The target is the ribonuclease VapC from a Spirochaetaceae bacterium.

Target sequence: MIGIDTSFLVAFELKDHPSHDSARWVASENVDEGFALTSQVLAEFVHVVTDARRFDRPLTMSDALARATTWWNGRELTQVQPSAAAVSLFLTWMHVYGLGRKRLLDTMLAATYKANGISLVISSNWRDFALFPGMHPITI

Starting nanobody, numbered sequentially like the target: QVQLVESGGGLVQPRGSLRLSCAASGFIVEFSEMSWYRQAPGKEREMVSTITGGSGETNYSDSVKGRFTISRDNAKNTVYLHMNSLKPEDTAVYYCNAEVALRFPWGQGTQVTVSS

Backbone model:
Amino acid sequence: MIGIDTSFLVAFELKDHPSHDSARWVASENVDEGFALTSQVLAEFVHVVTDARRFDRPLTMSDALARATTWWNGRELTQVQPSAAAVSLFLTWMHVYGLGRKRLLDTMLAATYKANGISLVISSNWRDFALFPGMHPITI
Amino acid sequence: QVQLVESGGGLVQPRGSLRLSCAASGFIVEFSEMSWYRQAPGKEREMVSTITGGSGETNYSDSVKGRFTISRDNAKNTVYLHMNSLKPEDTAVYYCNAEVALRFPWGQGTQVTVSS
């Protein structure tokens, strides 16, 4: 079971993304492992791909939501959510590693996957996940 | 199971018209990018038309612009290719394709033959 990060989902879905082909390839190599997805990643995906400051031709909200809906309901996708244990782990990691405000969202994501027994995370930001004990990033 | 089934192919005279259907199951057509491809004997499979999930923005290859129209019926979970002004060079097997998260299902294809 492999946890999805927003950076992977953006690369996978945007044909003009520099890492598009790599994201598609890495996903195809791991399809039998299964993928996990959180509501945080979906919200961040929609926020990123609709941002006119990031893209000359951002997706419309309708198109972004259609893609998010397809991923959330995908047969190969396991929906995971933060628990009280995930929140406690997130706070512990923030304290132990002295992490600043820019690390809030990726630390919460890592803690959510860890608390759900998911140790593999596919991301372009692998260094941010490698910090946490028992987390193993897969680079796109 | 995610499946696509094409139908509506056949033999047609030049300048004739034909409507292909692609019935989908196991996913929602409205939210997926749907495409038609074709492959003539001895040639590479080529894109014909696409329709985006959500807004339904359409695109066409140059060889079919103005003659072919892609559409969808969300209530029937079906995509169509309306082909007008058919030419012998449109003779091919036509395939439906979808992008469904990690899956890219193909139909088995439907033969279109335009007599010369």

All structures and binding effects described here come from prediction, and none is an experimental result.

Round 1 swaps the binder's Ser32 to Leu and Glu99 to Ser, a pair predicted to be highly damaging. Ser32, in CDR1, only grazes the target's Thr70, while Glu99, in CDR3, forms a salt bridge with the target's Arg24. The variant has no reliable pose. Added bulk or the missing charge could be responsible, and the starting design remains the template.

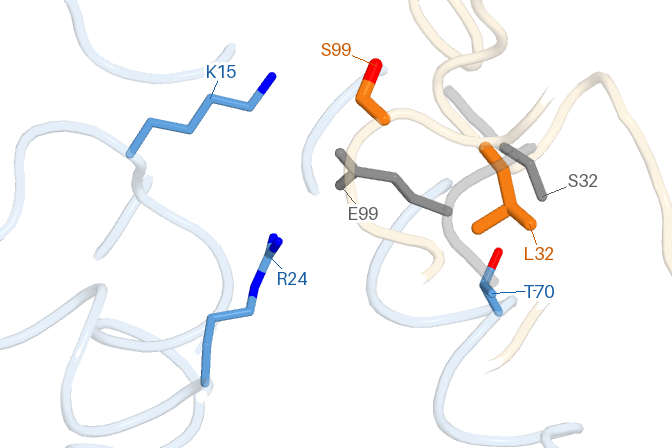
Ser32 to Leu and Glu99 to Ser, overlaid on the template's pose near Lys15, Arg24 and Thr70, with old side chains gray, new ones orange and target residues blue. Each close-up shows one of several predicted models, with close polar atoms joined by dashes; the text counts only contacts that most of the models share.

Round 2 swaps Leu102 to Asp and Arg103 to Met in the binder's CDR3, and ranks far worse. Leu102 rests against the target's Phe12, Phe35 and Trp71, and Arg103 pairs with its Glu76. The model cannot place the variant with confidence. Burying a carboxylate among aromatic rings and removing a salt bridge are both plausible costs.

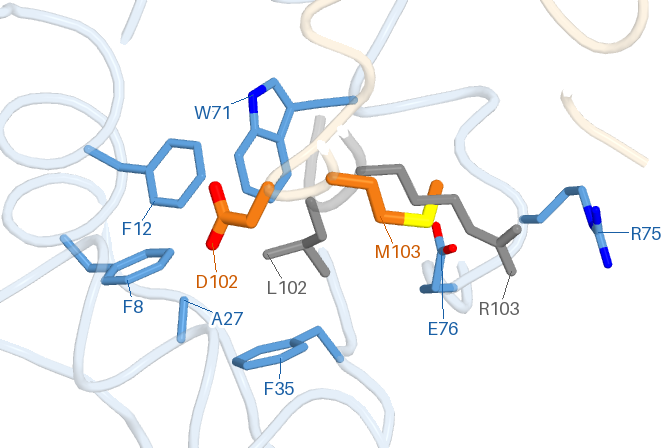
Leu102 to Asp and Arg103 to Met, overlaid on the template's pose near Phe12, Phe35, Trp71 and Glu76.

In round 3, the binder's Gly54 to Gln and Phe104 to Asp are together computed to be very unfavorable. Gly54, in CDR2, skims the target's Ser62, Asp63 and Ala66, and Phe104, in CDR3, lies against its Phe12 and Arg24. No dependable pose emerges. Glutamine may not fit, or the ring may be needed, even though aspartate could in principle pair with arginine.

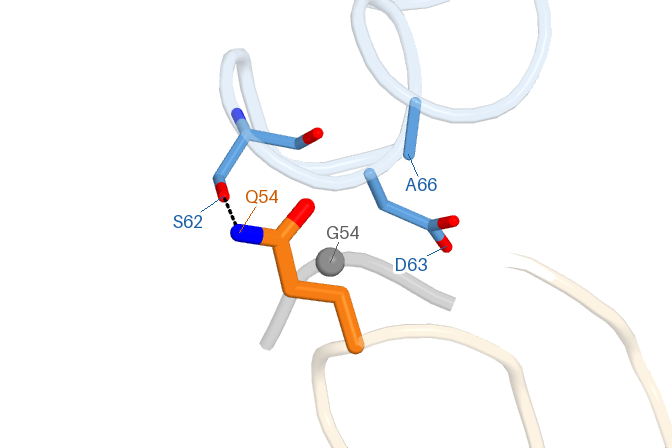
Gly54 to Gln beside Ser62, Asp63 and Ala66.

Round 4 swaps the binder's Ser32 to Lys, which is predicted to diminish binding sharply. The light touch on the target's Thr70 gives way to an uncertain pose. Both larger residues tried here appear in poorly ranked variants, suggesting that space is limited.

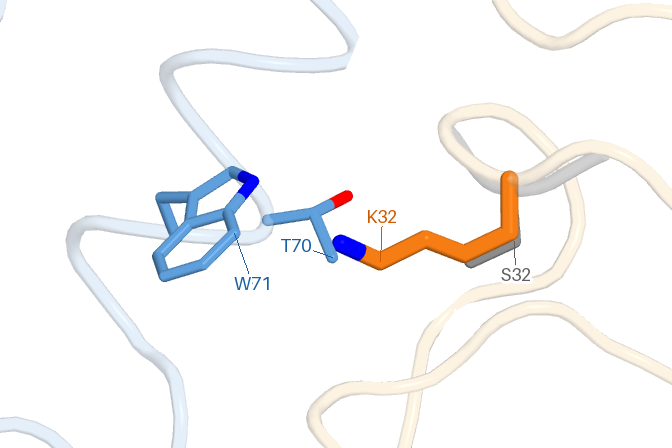
Ser32 to Lys, overlaid on the template's pose near Thr70 and Trp71.

The binder's Gly53 to Lys, in round 5, ranks much worse. This CDR2 glycine brushes the target's Asp63 and Ala66. Lysine might complement the aspartate, but no convincing complex forms in the model. The loop may pass too close to the target's helix to admit a long side chain.

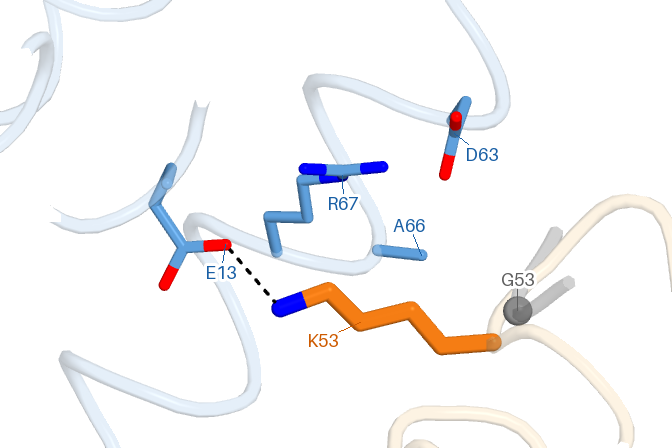
Gly53 to Lys near Asp63, Ala66 and Arg67.

Round 6 swaps the binder's Leu102 to Ile and is predicted to be tolerated, with essentially no change in rank. Isoleucine keeps the contacts with the target's Phe12, Phe35 and Trp71 and adds Val31 and Glu76. A hydrophobic residue of the same size apparently serves about as well, so the template keeps leucine.

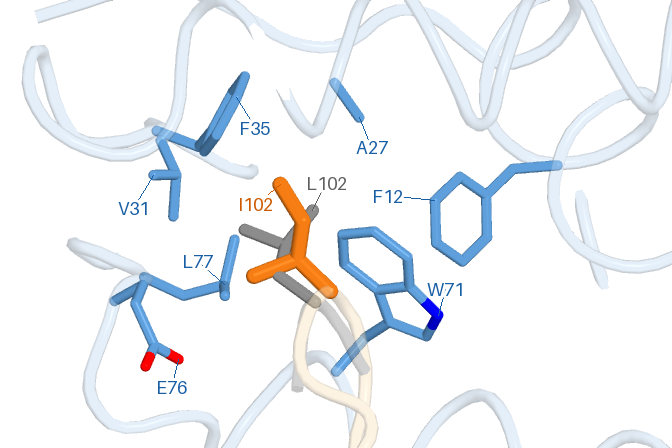
Leu102 to Ile among Phe12, Val31, Phe35, Trp71 and Glu76.

In round 7, the binder's Phe31 to Ile is predicted to be severely damaging. This CDR1 ring sits on the target's Ala66 and Thr69, while its backbone hydrogen-bonds to Thr70. Isoleucine yields no trustworthy pose. It is hydrophobic too, but its shorter, β-branched shape may fit this helical surface poorly.

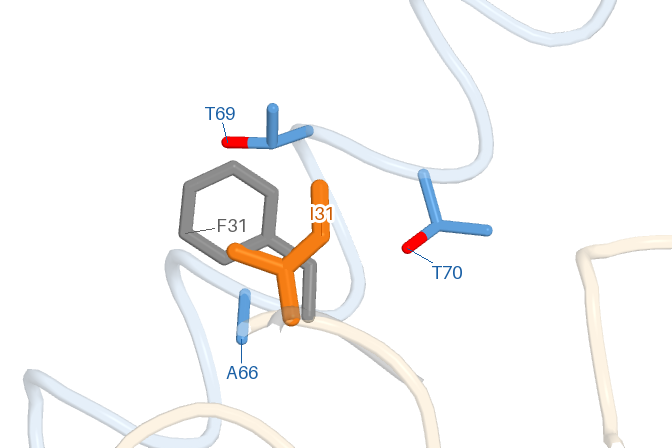
Phe31 to Ile beside Ala66, Thr69 and Thr70.

Round 8 swaps the binder's Phe31 to Gln, and the variant ranks far below the template. Its placement is again uncertain. Glutamine has no β-branch, but its polar amide is probably a poor substitute for the ring against the target's Ala66 and Thr69.

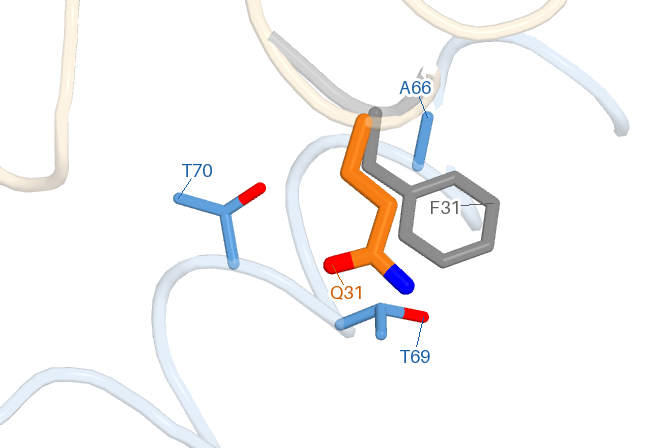
Phe31 to Gln, overlaid on the template's pose near Ala66, Thr69 and Thr70.

Round 9 combines the binder's Glu33 to Asn with Phe104 to His and is computed to be unfavorable. In CDR1, Glu33's salt bridge to the target's Lys15 is replaced by a faint contact with Arg67. His104 stays against the target's Arg24 and hydrogen-bonds to it, but leaves Phe12. The binder's Glu99 also loses its bridge to Arg24. The new hydrogen bond seems not to cover these losses, though neither swap is tested alone.

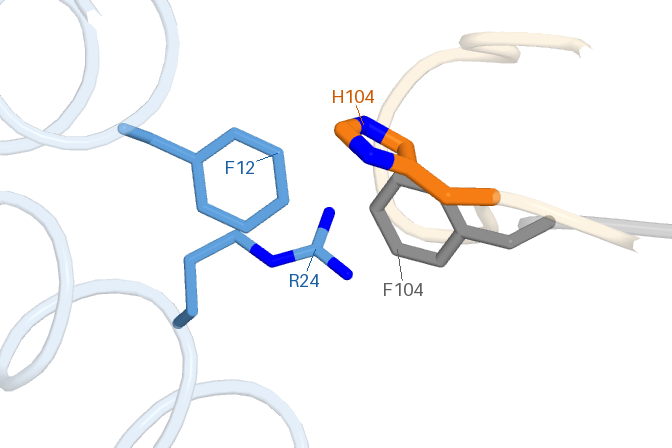
Phe104 to His beside Phe12 and Arg24.

The binder's Gly53 to Arg, in round 10, is predicted to diminish binding greatly. As with lysine, the glancing contacts with the target's Asp63 and Ala66 give way to no reliable pose. A nearby acid is apparently not enough to accommodate a long basic residue here.

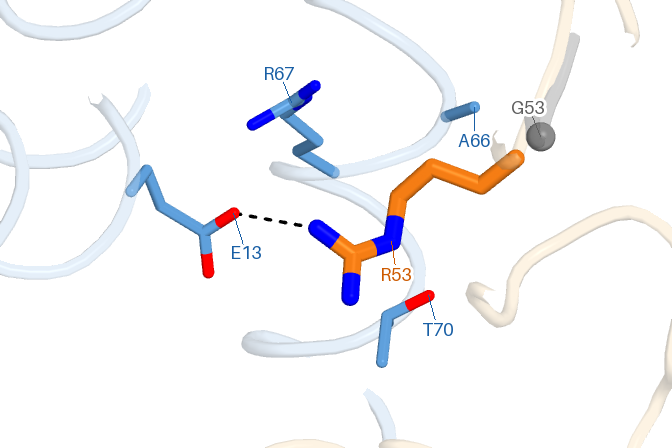
Gly53 to Arg near Glu13, Ala66, Arg67 and Thr70.

Round 11 swaps the binder's Leu102 to Phe and is predicted to boost binding. The ring retains the target's Phe12, Phe35 and Trp71, extends to Ile4, Phe8, Leu9, Ala27, Glu76 and Leu77, and its backbone hydrogen-bonds to Glu76. Nearby, the binder's Arg103 gains contact with the target's Val31 and a salt bridge to Asp32.

There are costs. The binder's Phe31 and Ala101 lose their contacts with the target's Thr70, Glu33 loses its bridge to Lys15, and Glu99 now lies near the like-charged target residue Glu13. Fuller occupation of the hydrophobic pocket probably outweighs them. This variant becomes the template.

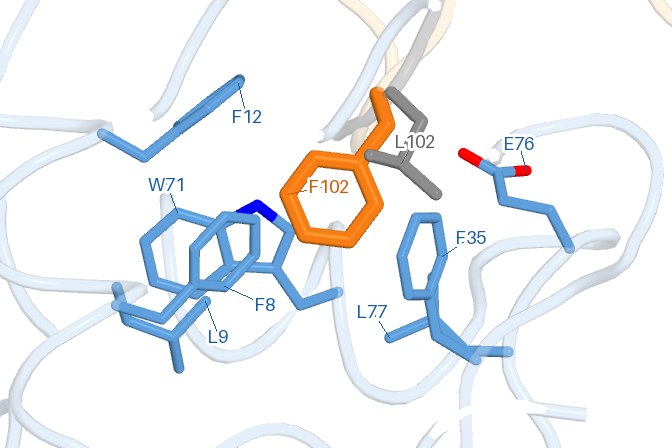
Leu102 to Phe among Phe8, Leu9, Phe12, Phe35, Trp71 and Leu77.

In round 12, the binder's Phe31 to Val ranks far worse. The packing against the target's Ala66 and Thr69 is replaced by an unresolved pose. The result echoes isoleucine and suggests that a short, branched side chain cannot cover this patch.

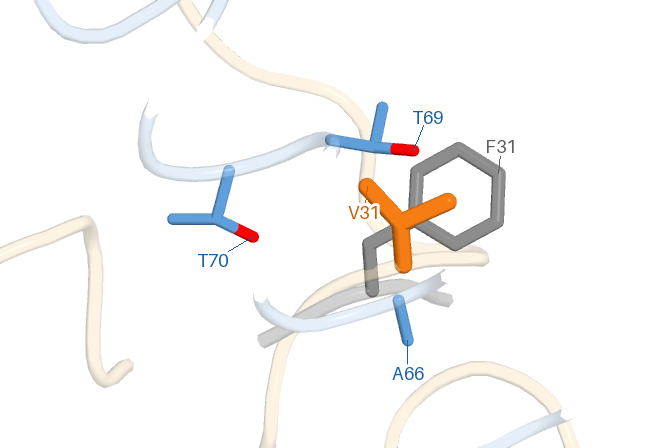
Phe31 to Val beside Ala66, Thr69 and Thr70.

Round 13 pairs the binder's Val29 to Phe with Glu99 to Gln and is predicted to be advantageous. Position 29, in CDR1, makes no steady target contact before or after. Gln99 rests against the target's Arg67, giving up both the bridge to Arg24 and the like-charge approach to Glu13. The binder's Ile28 now meets the target's Asn73, and Thr52 contacts and hydrogen-bonds to Asp63. Relief of repulsion may help, as may a reshaped CDR1, but the credit cannot be divided. Both swaps enter the template.

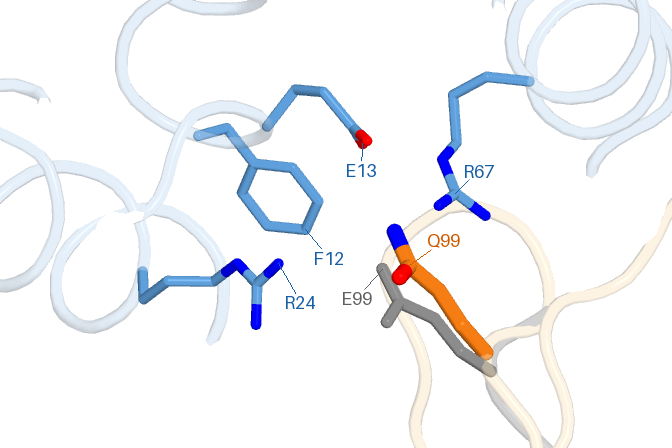
Glu99 to Gln near Glu13, Arg24 and Arg67.

Round 14, with the binder's Gln99 to Asn and Phe102 to Tyr, is computed to be strongly unfavorable. Asn99 hydrogen-bonds to the target's Arg67. Tyr102 hydrogen-bonds to the backbone of the target's Glu76 and touches Val31, but no longer reaches Ile4, Phe8, Leu9 or Leu77. The binder regains contacts with Thr70, yet loses Ala101's hydrogen bond to the target's Trp71 and Arg103's bridge to Asp32. The hydroxyl may keep the ring out of the nonpolar pocket's depths, although Asn99 could also contribute.

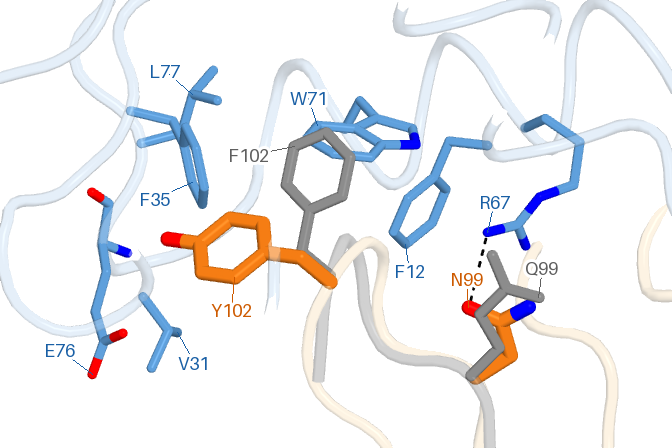
Phe102 to Tyr and Gln99 to Asn near Phe12, Phe35, Arg67, Trp71 and Glu76.

In round 15, the binder's Ala101 to Leu is predicted to be very damaging. This CDR3 alanine sits against the target's Trp71 and hydrogen-bonds to it through the backbone. With leucine the model finds no credible pose, perhaps because the extra bulk pushes the loop away.

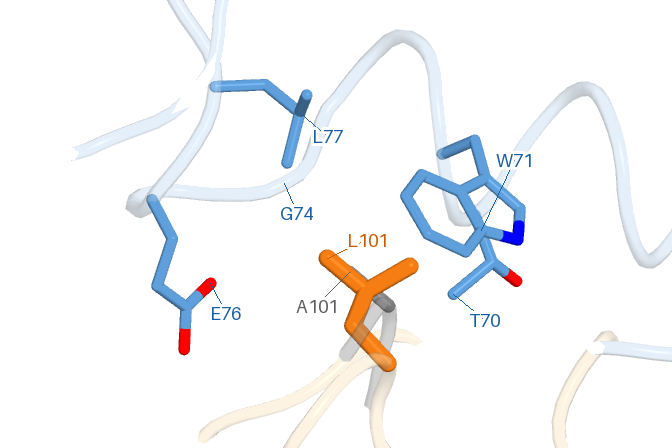
Ala101 to Leu near Thr70, Trp71 and Gly74.

Round 16 swaps the binder's Phe31 to Met and Phe102 to Val, a combination predicted to be tolerated at about the same rank. Met31 preserves the packing on the target's Ala66 and Thr69, plausibly because it is long, nonpolar and unbranched. Val102 keeps the target's Phe12, Phe35 and Trp71 and adds Val31, but loses the deeper contacts. The binder's Glu33 recovers its bridge to the target's Lys15, while Gly54 and Ala101 lose backbone hydrogen bonds to Asp63 and Trp71, respectively. The contacts do not fully explain why the rank holds, and the template is unchanged.

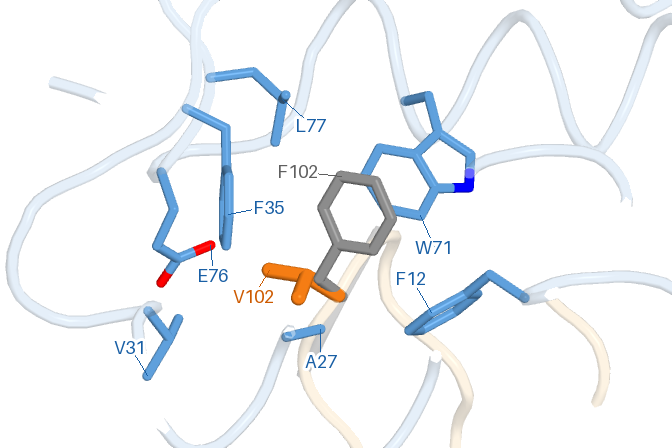
Phe102 to Val among Phe12, Val31, Phe35 and Trp71.

Round 17 swaps the binder's Ile28 to Leu and ranks better. Both CDR1 residues lie against the target's Asn73, so the contacts leave the gain unexplained. The swap joins the template.

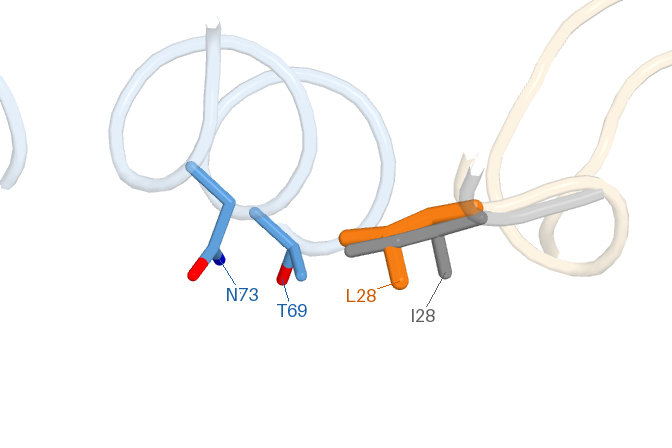
Ile28 to Leu beside Thr69 and Asn73.

The best design overall carries Ile28 to Leu, Val29 to Phe, Glu99 to Gln and Leu102 to Phe, and ranks far better than the start, with a confidently predicted interface.

Final sequence: QVQLVESGGGLVQPRGSLRLSCAASGFLFEFSEMSWYRQAPGKEREMVSTITGGSGETNYSDSVKGRFTISRDNAKNTVYLHMNSLKPEDTAVYYCNAQVAFRFPWGQGTQVTVSS

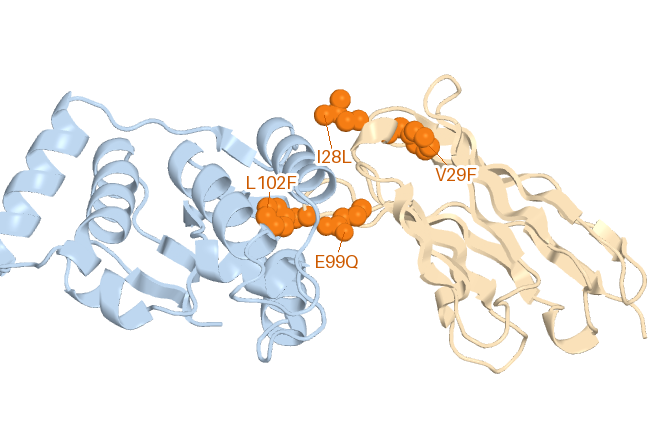
The final complex, with the target pale blue, the binder pale orange and side chains that differ from the start as orange spheres.

Against this target, the predictions favor a hydrophobic anchor at binder position 102, in the pocket lined by the target's Phe12, Phe35 and Trp71. Phenylalanine reaches deepest, though aliphatic residues can serve. Around it, they favor a small Ala101 against the target's Trp71, a basic Arg103 bridging to Asp32 and Glu76, and an aromatic Phe104 on Phe12 and Arg24. Neutral Gln99 is favored in company with Phe29.

In CDR1, the models prefer Leu28 by the target's Asn73 and phenylalanine, or possibly methionine, at position 31 over Ala66 and Thr69. The binder's Glu33 ends up paired with the target's Arg67, while Thr52, Gly54 and Ser55 in CDR2 hydrogen-bond to Asp63.

The predictions argue against bulky side chains at binder positions 32, 53 and 101, and against β-branched or polar ones at 31. Less certainly, since these swaps come only in pairs, they disfavor enlarging Gly54 or placing polar groups at 102 and 104.